Mutating a minibinder against a YhgA-like transposase domain

The starting design is a 92-residue minibinder whose two helices lie along the target, a transposase YhgA-like domain protein from Firmicutes bacterium CAG:791, possibly represented by just one domain. Nothing here is measured experimentally: all structures and binding effects are computational predictions.

Target sequence: MLLTEYDEEETLKVVTEDAKAEGEAIGMAKGEAIGVAKGEAIGVAKGEAIGVAKGRTLGEDQLASLISAMVQNGADQEAILKASTDPAYRKEMYSKYHIE

Starting binder sequence: SRLEEAKRIHRNAISDLFSAQDKAQQVERELDRAFYALADADDDGDEERRRRVEREIRRLLEAYKNLVIKQVSLARRIASAARETAALEASQ

Co-folded model of the target and the binder:
């Protein structure tokens, strides 16, 4: 009785741990596939948006290009205000982001 | 004054750009959840739910695209307002 109960409890623990490990492996593979699909879809949408935006502008705007690049790279509102009002900072940002 | 109006347009355009960025980030989080829901519908074999989630993903991608277009347009508005402000300041 006791040995059988011990064996059953140990067996259940092992089966449960195996099921958890398999579930975690499946979850990691699923997350990777989902991440790739999401990234591809967002990349396509972003590229389409950039193409539409270029078609709507009447010409190349150097400062607008800088502002877009800065925002896409995580600049905050203070940095955008400074780039649009401070010529020395703007010149540094043109060099940093390779805006010509 | 014309100068004060130009400064207001400049500040408001910056604020509007970051509002659009915040909304785009919200849509990106919704897309993440929707792609997981799509995979779950596949796992369950629930083809009707799969189709509903696919339509939602397409709607969210279109919304994301429009928000990026708006951000680029607002960047141009910021540049324009900044140039107008500078020109008005120089004329004084």
């Amino acid at each position: 009785m006791l040995l059988t109960e011990y064996d059953e409890e140990e067996t259940l623990k092992v089966v449960t741990e195996d099921a958890k490990a398999e579930g975690e492996a499946i979850g990691m593979a699923k997350g990777e596939a989902i991440g790739v699909a999401k990234g591809e879809a967002i990349g396509v949408a972003k590229g389409e948006a950039i193409g539409v935006a270029k078609g709507r502008t009447l010409g190349e705007d150097q400062l607008a290009s800088l502002i877009s690049a800065m925002v896409q790279n995580g600049a905050d509102q203070e940095a955008i205000l400074k780039a649009s009002t401070d010529p020395a900072y703007r010149k540094e940002m043109y060099s940093k982001y390779h805006i010509e | 004054s014309r100068l004060e109006e130009a400064k207001r347009i400049h500040r408001n355009a910056i604020s509007d750009l970051f509002s659009a960025q915040d909304k785009a980030q919200q849509v990106e989080r919704e897309l993440d959840r929707a792609f997981y829901a799509l995979a779950d519908a596949d796992d369950d074999g629930d083809e009707e739910r799969r189709r509903r989630v696919e339509r939602e993903i397409r709607r969210l991608l279109e919304a994301y695209k429009n928000l990026v277009i708006k951000q680029v347009s607002l960047a141009r508005r910021i540049a324009s307002a900044a140039r107008e402000t500078a020109a008005l300041e120089a004329s004084q």

At one end of the interface, binder I14, L17, F18, A75, I78, A79 and A82 pack against the target between L63 and S84. Binder H10 hydrogen-bonds to target S84, and binder R83 forms a salt bridge with target D61. Further along, both helices follow the target's alanine- and glycine-rich stretch from K30 to T57, with nonpolar contacts and salt bridges. Every mutation is in the binder, and each mutant is made from and compared with the current lead, initially the starting design.

What happens with Y36F and V68H, where the tyrosine packs against target I34 and the valine against target A49? The pair is predicted to be beneficial and becomes the current lead. F36 keeps the I34 contact, H68 lies against target K46, and binder I78 adds target I80. Dropping a hydroxyl beside an isoleucine may suit that nonpolar surface, but neither mutation is tested alone.

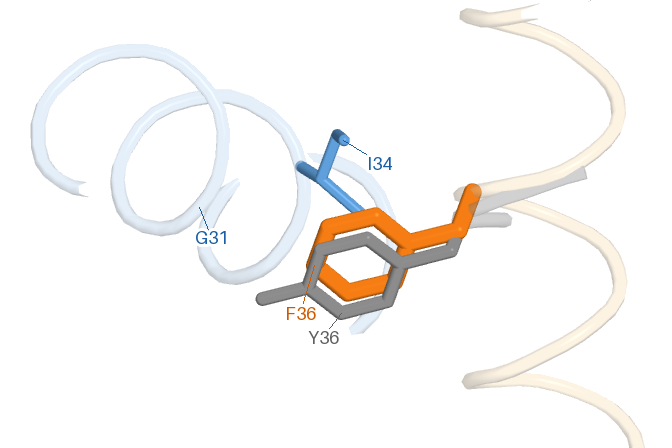
Y36F beside target G31 and I34, with the old side chain gray, the new one orange and target residues blue. These views use one predicted model apiece and draw its polar contacts as dashes; the description keeps to bonds found in a majority of the models.

How do D32E and H68M fare, when the aspartate forms a salt bridge with target K38 and the histidine rests on target K46? They are predicted to be neutral, so the lead stays. E32 touches K38 without the salt bridge, while M68 reaches both K46 and target A49. The changes may offset each other, or neither may matter much.

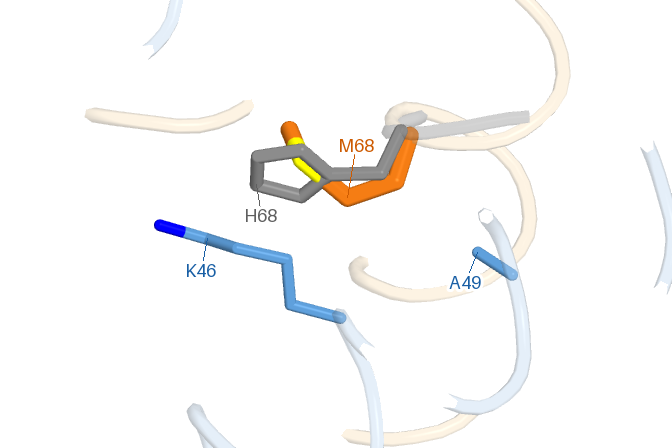
H68M with target K46 and A49.

What about F36R, A79E and R83A? Binder F36 touches target I34, A79 sits against target L63 and A64, and R83 pairs with target D61. This mutant scores below the lead. R36 still touches I34, but E79 loses A64 and brings a negative charge near D61, just as A83 gives up the salt bridge. Repulsion is a plausible contributor.

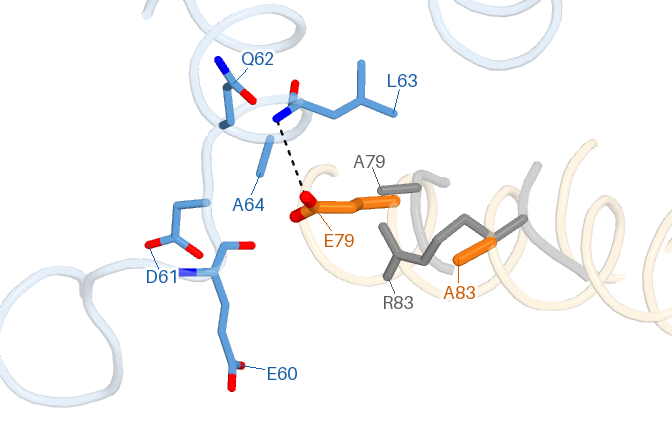
A79E and R83A near target D61, L63 and A64.

What follows from F18Y, L31F and R83K? Binder F18 lies across target A75, D76, Q77 and I80, L31 touches target I42, and R83 pairs with target D61. The set is predicted to be deleterious. Y18 hydrogen-bonds to the backbone of A75 and D76 but stops packing on A75, F31 adds target K38, and K83 keeps the salt bridge. Contacts with target A41 and V52 disappear, so the larger side chains may disturb the fit.

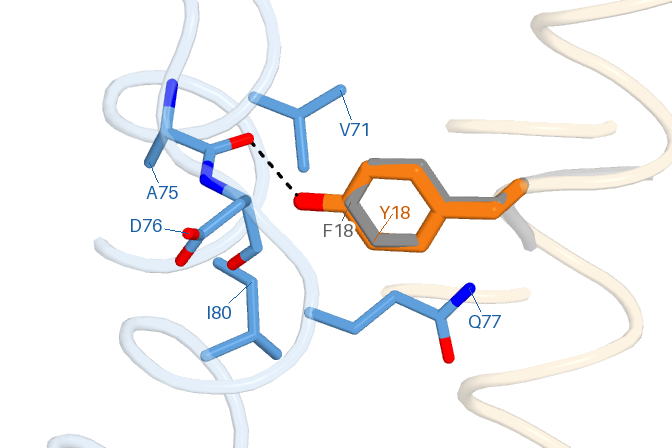
F18Y among target V71, A75, D76, Q77 and I80.

How does the design respond to L31F and A82E, at positions touching target I42 and S84 respectively? It scores far below the lead, and no reliable binding arrangement emerges. A long, charged glutamate may not fit where alanine lies close to the target, though L31F could share the blame.

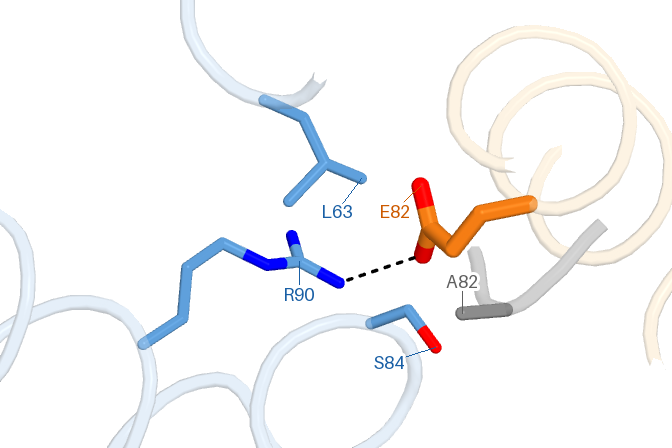
A82E near target L63, S84 and R90.

What do L17Y, D32E and R83A do? Binder L17 rests on target V71, while D32 and R83 form salt bridges with target K38 and D61. The combination is predicted to be very harmful, leaving the binder's placement uncertain. Since D32E appeared in a neutral mutant, suspicion falls more on the bulky, polar tyrosine beside V71 and the loss of the arginine.

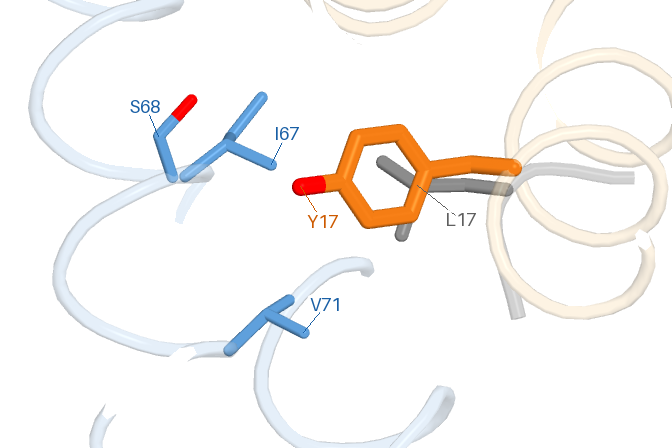
L17Y beside target I67, S68 and V71.

What is the effect of I14V and I78V, each one carbon shorter? Binder I14 packs against target Q77, I80 and L81, and I78 against target I67 and I80. The pair is predicted to be deleterious. V14 keeps its partners, but V78 no longer reaches I80. This nonpolar patch probably prefers to be filled more fully.

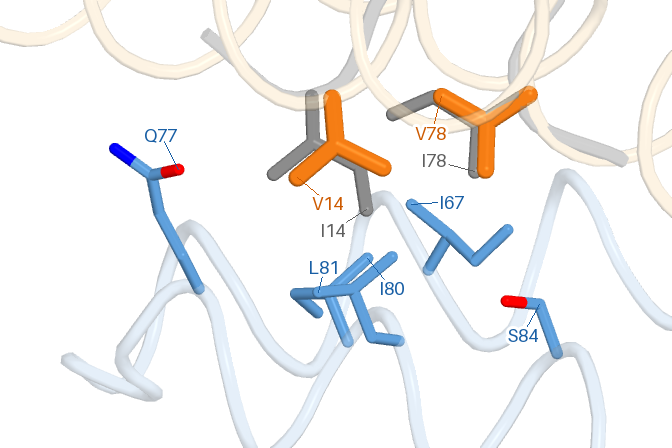
I14V and I78V facing target I67, Q77, I80 and L81.

Where do H10N, Q21D and Y64A leave the design? Binder H10 hydrogen-bonds to target S84, Q21 grazes target V71, and Y64 packs against target I42 and K46. The mutant scores below the lead. N10 keeps the hydrogen bond and D21 stays marginal, while A64 loses the tyrosine's contacts and binder I78 loses target I80. Reduced packing or an acid near V71 could be responsible.

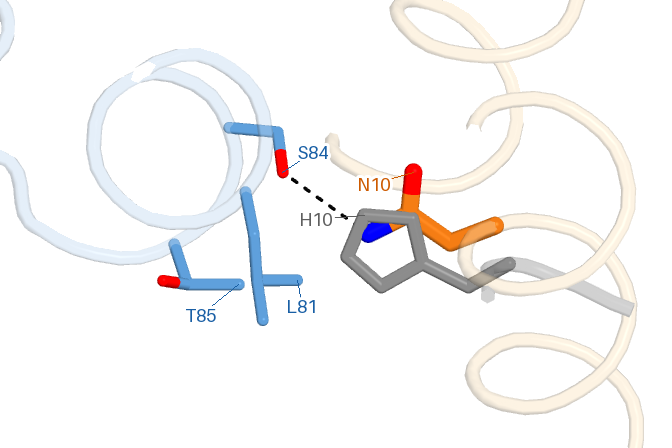
H10N with target L81, S84 and T85.

What comes of E28Y, D40Y and Y64D? Binder E28 and Y64 both touch target I42, Y64 also meets target K46, and D40 pairs with target K30. Together they are predicted to be harmless, with no gain to displace the lead. Y28 keeps I42, but Y40 has no stable partner and D64 only brushes the target. Neither the K30 salt bridge nor a ring at binder position 64 seems essential.

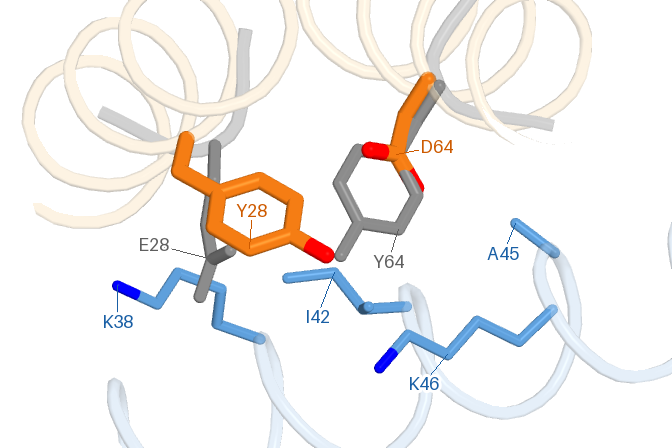
Y64D and E28Y along target K38, I42, A45 and K46.

And L31G, Y64F and K65H? Binder L31 touches target I42, Y64 touches target I42 and K46, and K65 lies on target E48 and A49. This mutant scores level with the lead. G31 gives up I42, F64 keeps the tyrosine's partners, and H65 adds a hydrogen bond to the backbone of target A45. Neighboring contacts reshuffle without net effect, suggesting a forgiving region.

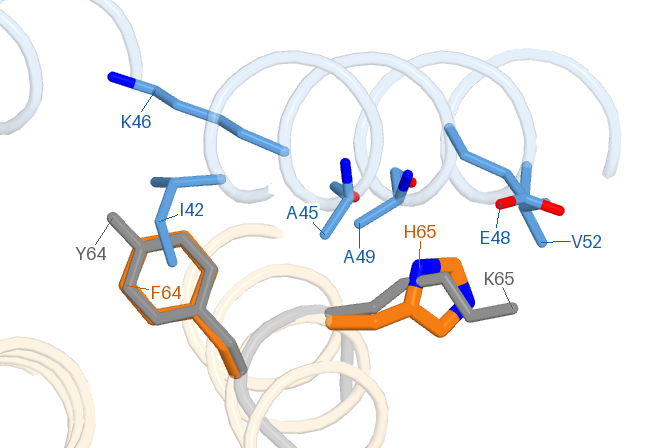
K65H and Y64F beside target I42, A45, K46, E48 and A49.

How do I14V, D43W and I78F turn out? Binder I14 contacts target Q77, I80 and L81, D43 pairs with target K30, and I78 contacts target I67 and I80. They are predicted to be strongly deleterious, and the model cannot place the binder with confidence. A rigid ring may overfill the space at position 78, although the other mutations prevent a firm assignment.

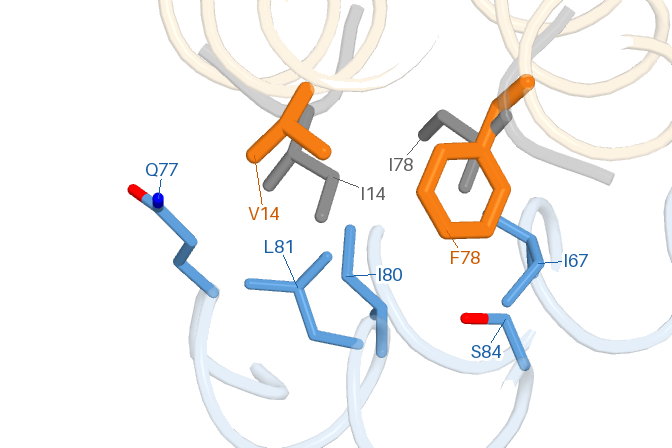
I78F and I14V near target I67, Q77, I80 and L81.

What happens with L17F, Q21R and F35L? Binder L17 packs against target V71, Q21 just reaches it, and F35 covers target A37, K38 and A41. The result scores below the lead. F17 stays on V71, R21 remains marginal, and L35 trades A37 and A41 for target I34. As with tyrosine, a ring at position 17 may fit less well than leucine.

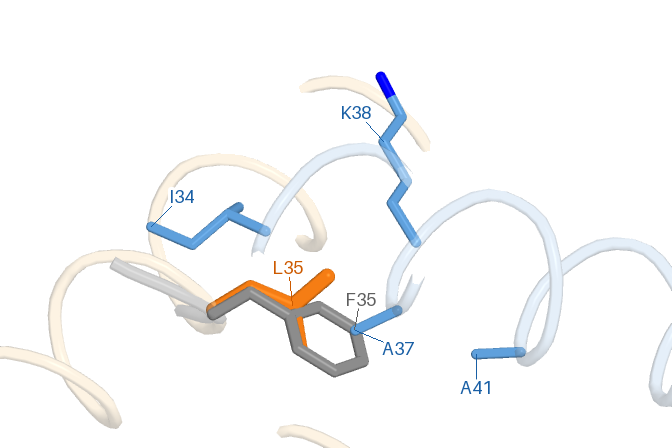
F35L with target I34, A37, K38 and A41.

What about F18Q and A79F, where the phenylalanine spans target A75, D76, Q77 and I80 and the alanine meets target L63 and A64? The pair scores far below the lead. Q18 only grazes target V71, F79 contacts L63 and target S84, and the binder shifts, breaking H10's hydrogen bond to S84. Removing a broad nonpolar contact and crowding a tight one are both likely costs.

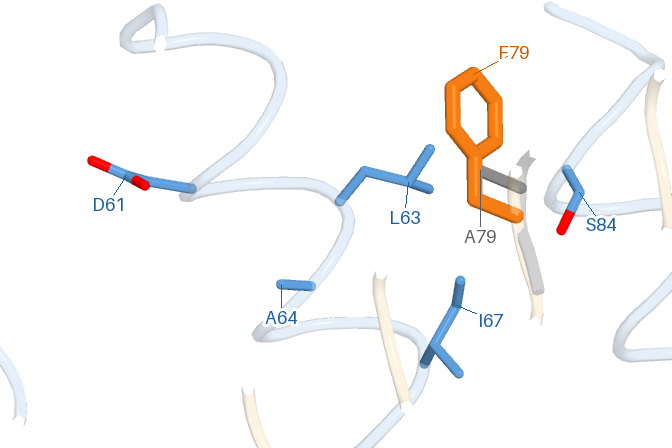
A79F among target D61, L63, A64, I67 and S84.

How does the lead compare with D32E, F35L and L61I? Binder D32 pairs with target K38, F35 covers target A37, K38 and A41, and L61 touches target A41 and I42. The mutations are predicted to be neutral, and none is kept. E32 loses the salt bridge, L35 swaps A41 for target I34, and I61 retains only A41. This tolerance makes L17F or Q21R the likelier problem in the earlier F35L mutant.

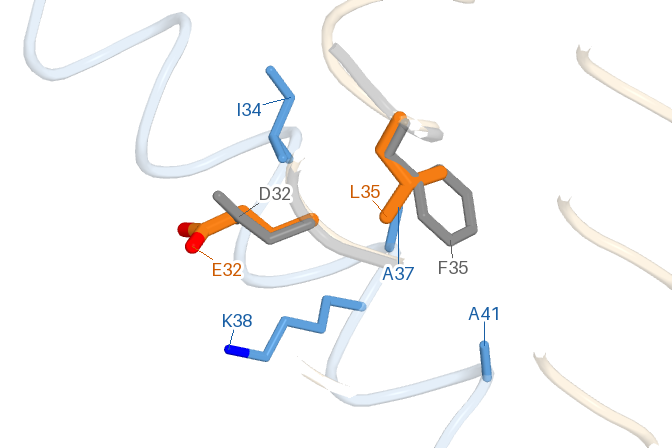
F35L and D32E beside target I34, A37, K38 and A41.

What do Q21K, L61H and Y64W bring? Binder Q21 skims target V71, L61 touches target A41 and I42, and Y64 touches target I42 and K46. The trio is predicted to be helpful, and all three carry forward in the current lead. K21 now packs against V71, plausibly through the nonpolar part of its side chain. H61 and W64 make no lasting target contact, and other contacts along that stretch fade, so contacts explain the gain only partly.

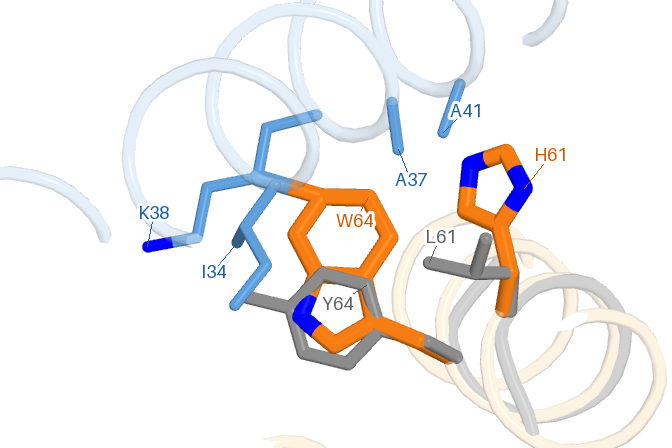
Y64W and L61H with target I34, A37, K38 and A41, the old binder laid onto the new pose.

What is the effect of S15E, A79W and R83N? In this lead, binder S15 and R83 only brush target Q77 and L63 respectively, while A79 packs against target L63 and A64. The set is predicted to be very harmful. E15 stays peripheral, N83 loses contact, and W79 meets target E60 and L63 as the binder shifts. Like glutamate and phenylalanine, tryptophan loses A64, suggesting that position 79 has little room.

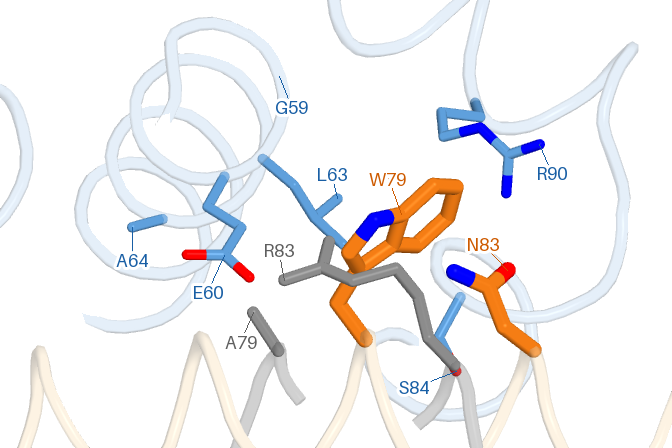
A79W and R83N near target E60, L63, A64 and S84.

How do F35H, V72G and R76I fare? Binder F35 now has no regular target partner, V72 grazes target S68, and R76 rests on target A64. This mutant scores above the lead and replaces it. The binder shifts and I76 packs against target L58, while H35 and G72 make no consistent contact. Pairing isoleucine with leucine is an attractive explanation, though no mutant isolates it.

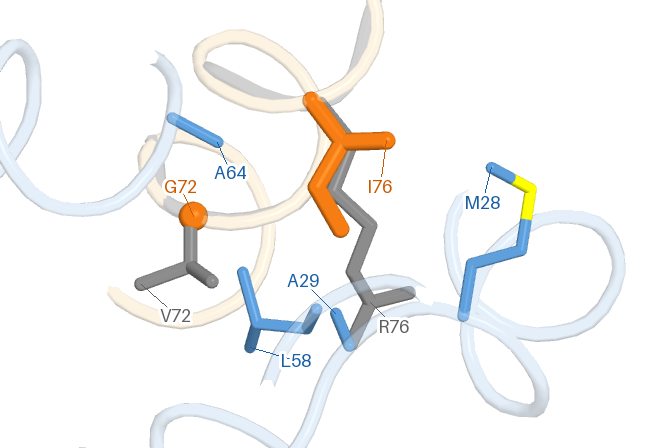
R76I and V72G with target M28, A29, L58 and A64, the old binder laid onto the new pose.

What follows from L17F, K21N and V53I? Binder L17 and K21 both pack against target V71, while V53 has no persistent target contact. The mutations are predicted to be strongly deleterious. F17 adds target I67, N21 scarcely reaches V71, and I53 still has no partner. The binder shifts and its A79 loses target A64, so the ring may wedge the surfaces apart while asparagine forfeits the lysine's packing.

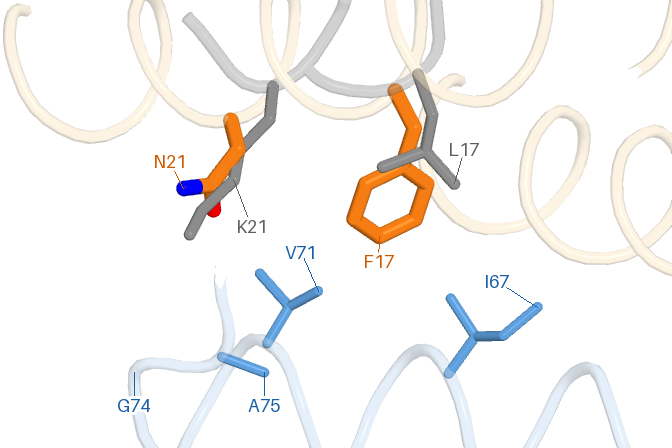
L17F and K21N beside target I67, V71, G74 and A75.

Where do I69N, S73G and I78A lead? Binder I69 and S73 make no stable target contact, whereas I78 packs against target I67 and I80. The mutant scores far below the lead. A78 only brushes I67 and the binder shifts, separating its F18 from target A75 and its A82 from target S84. The lost bulk probably leaves a gap, and N69 and G73 may also weaken the helix.

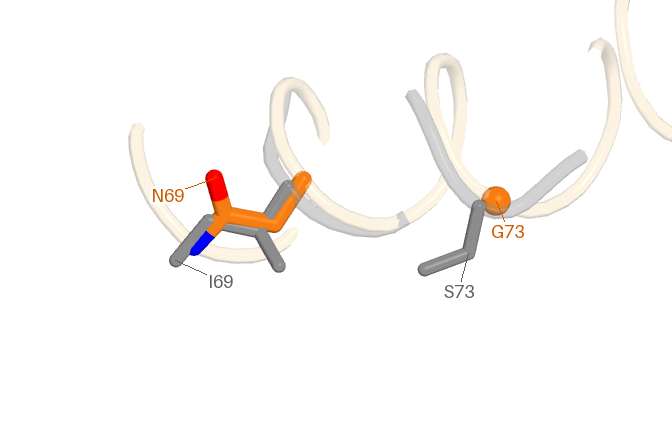
I69N and S73G, the old binder laid onto the new pose, with no target residue close enough to draw.

The best design overall carries Q21K, F35H, Y36F, L61H, Y64W, V68H, V72G and R76I. It scores far above the start, with a confidently predicted interface now concentrated between target L58 and T85.

Final binder sequence: SRLEEAKRIHRNAISDLFSAKDKAQQVERELDRAHFALADADDDGDEERRRRVEREIRRLHEAWKNLHIKQGSLAIRIASAARETAALEASQ

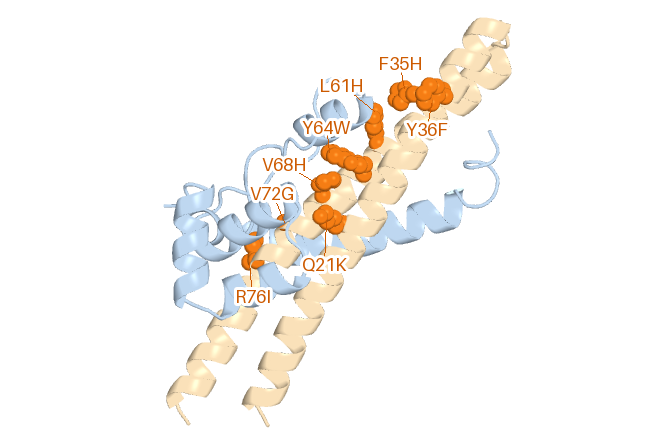
The whole final complex, with the target pale blue, the binder pale orange and side chains that differ from the start as orange spheres.

For this target, the predictions favor close nonpolar packing, although mutations made in groups leave individual roles inferred. On the first binder helix, they favor isoleucine at 14 against target Q77, I80 and L81, leucine at 17 and lysine at 21 against target V71, and phenylalanine at 18 spanning target V71 and A75 through Q77, as well as I80. On the second, they favor isoleucine at 76 against target L58, isoleucine at 78 against target I67 and I80, and small alanines at 79 and 82 against target L63, A64 and S84. Binder A75 and R11 add packing, while H10's hydrogen bond to target S84 and R83's salt bridge with target D61 supply the polar links.

The predictions disfavor rings at binder position 17, polar replacements at 18, shrinking or enlarging 78, bulk or negative charge at 79 and 82, and giving up the arginine at 83. Contacts with the target's K30 to A53 stretch appear largely negotiable, so a design's attention is best spent on the snug fit from target L58 to T85.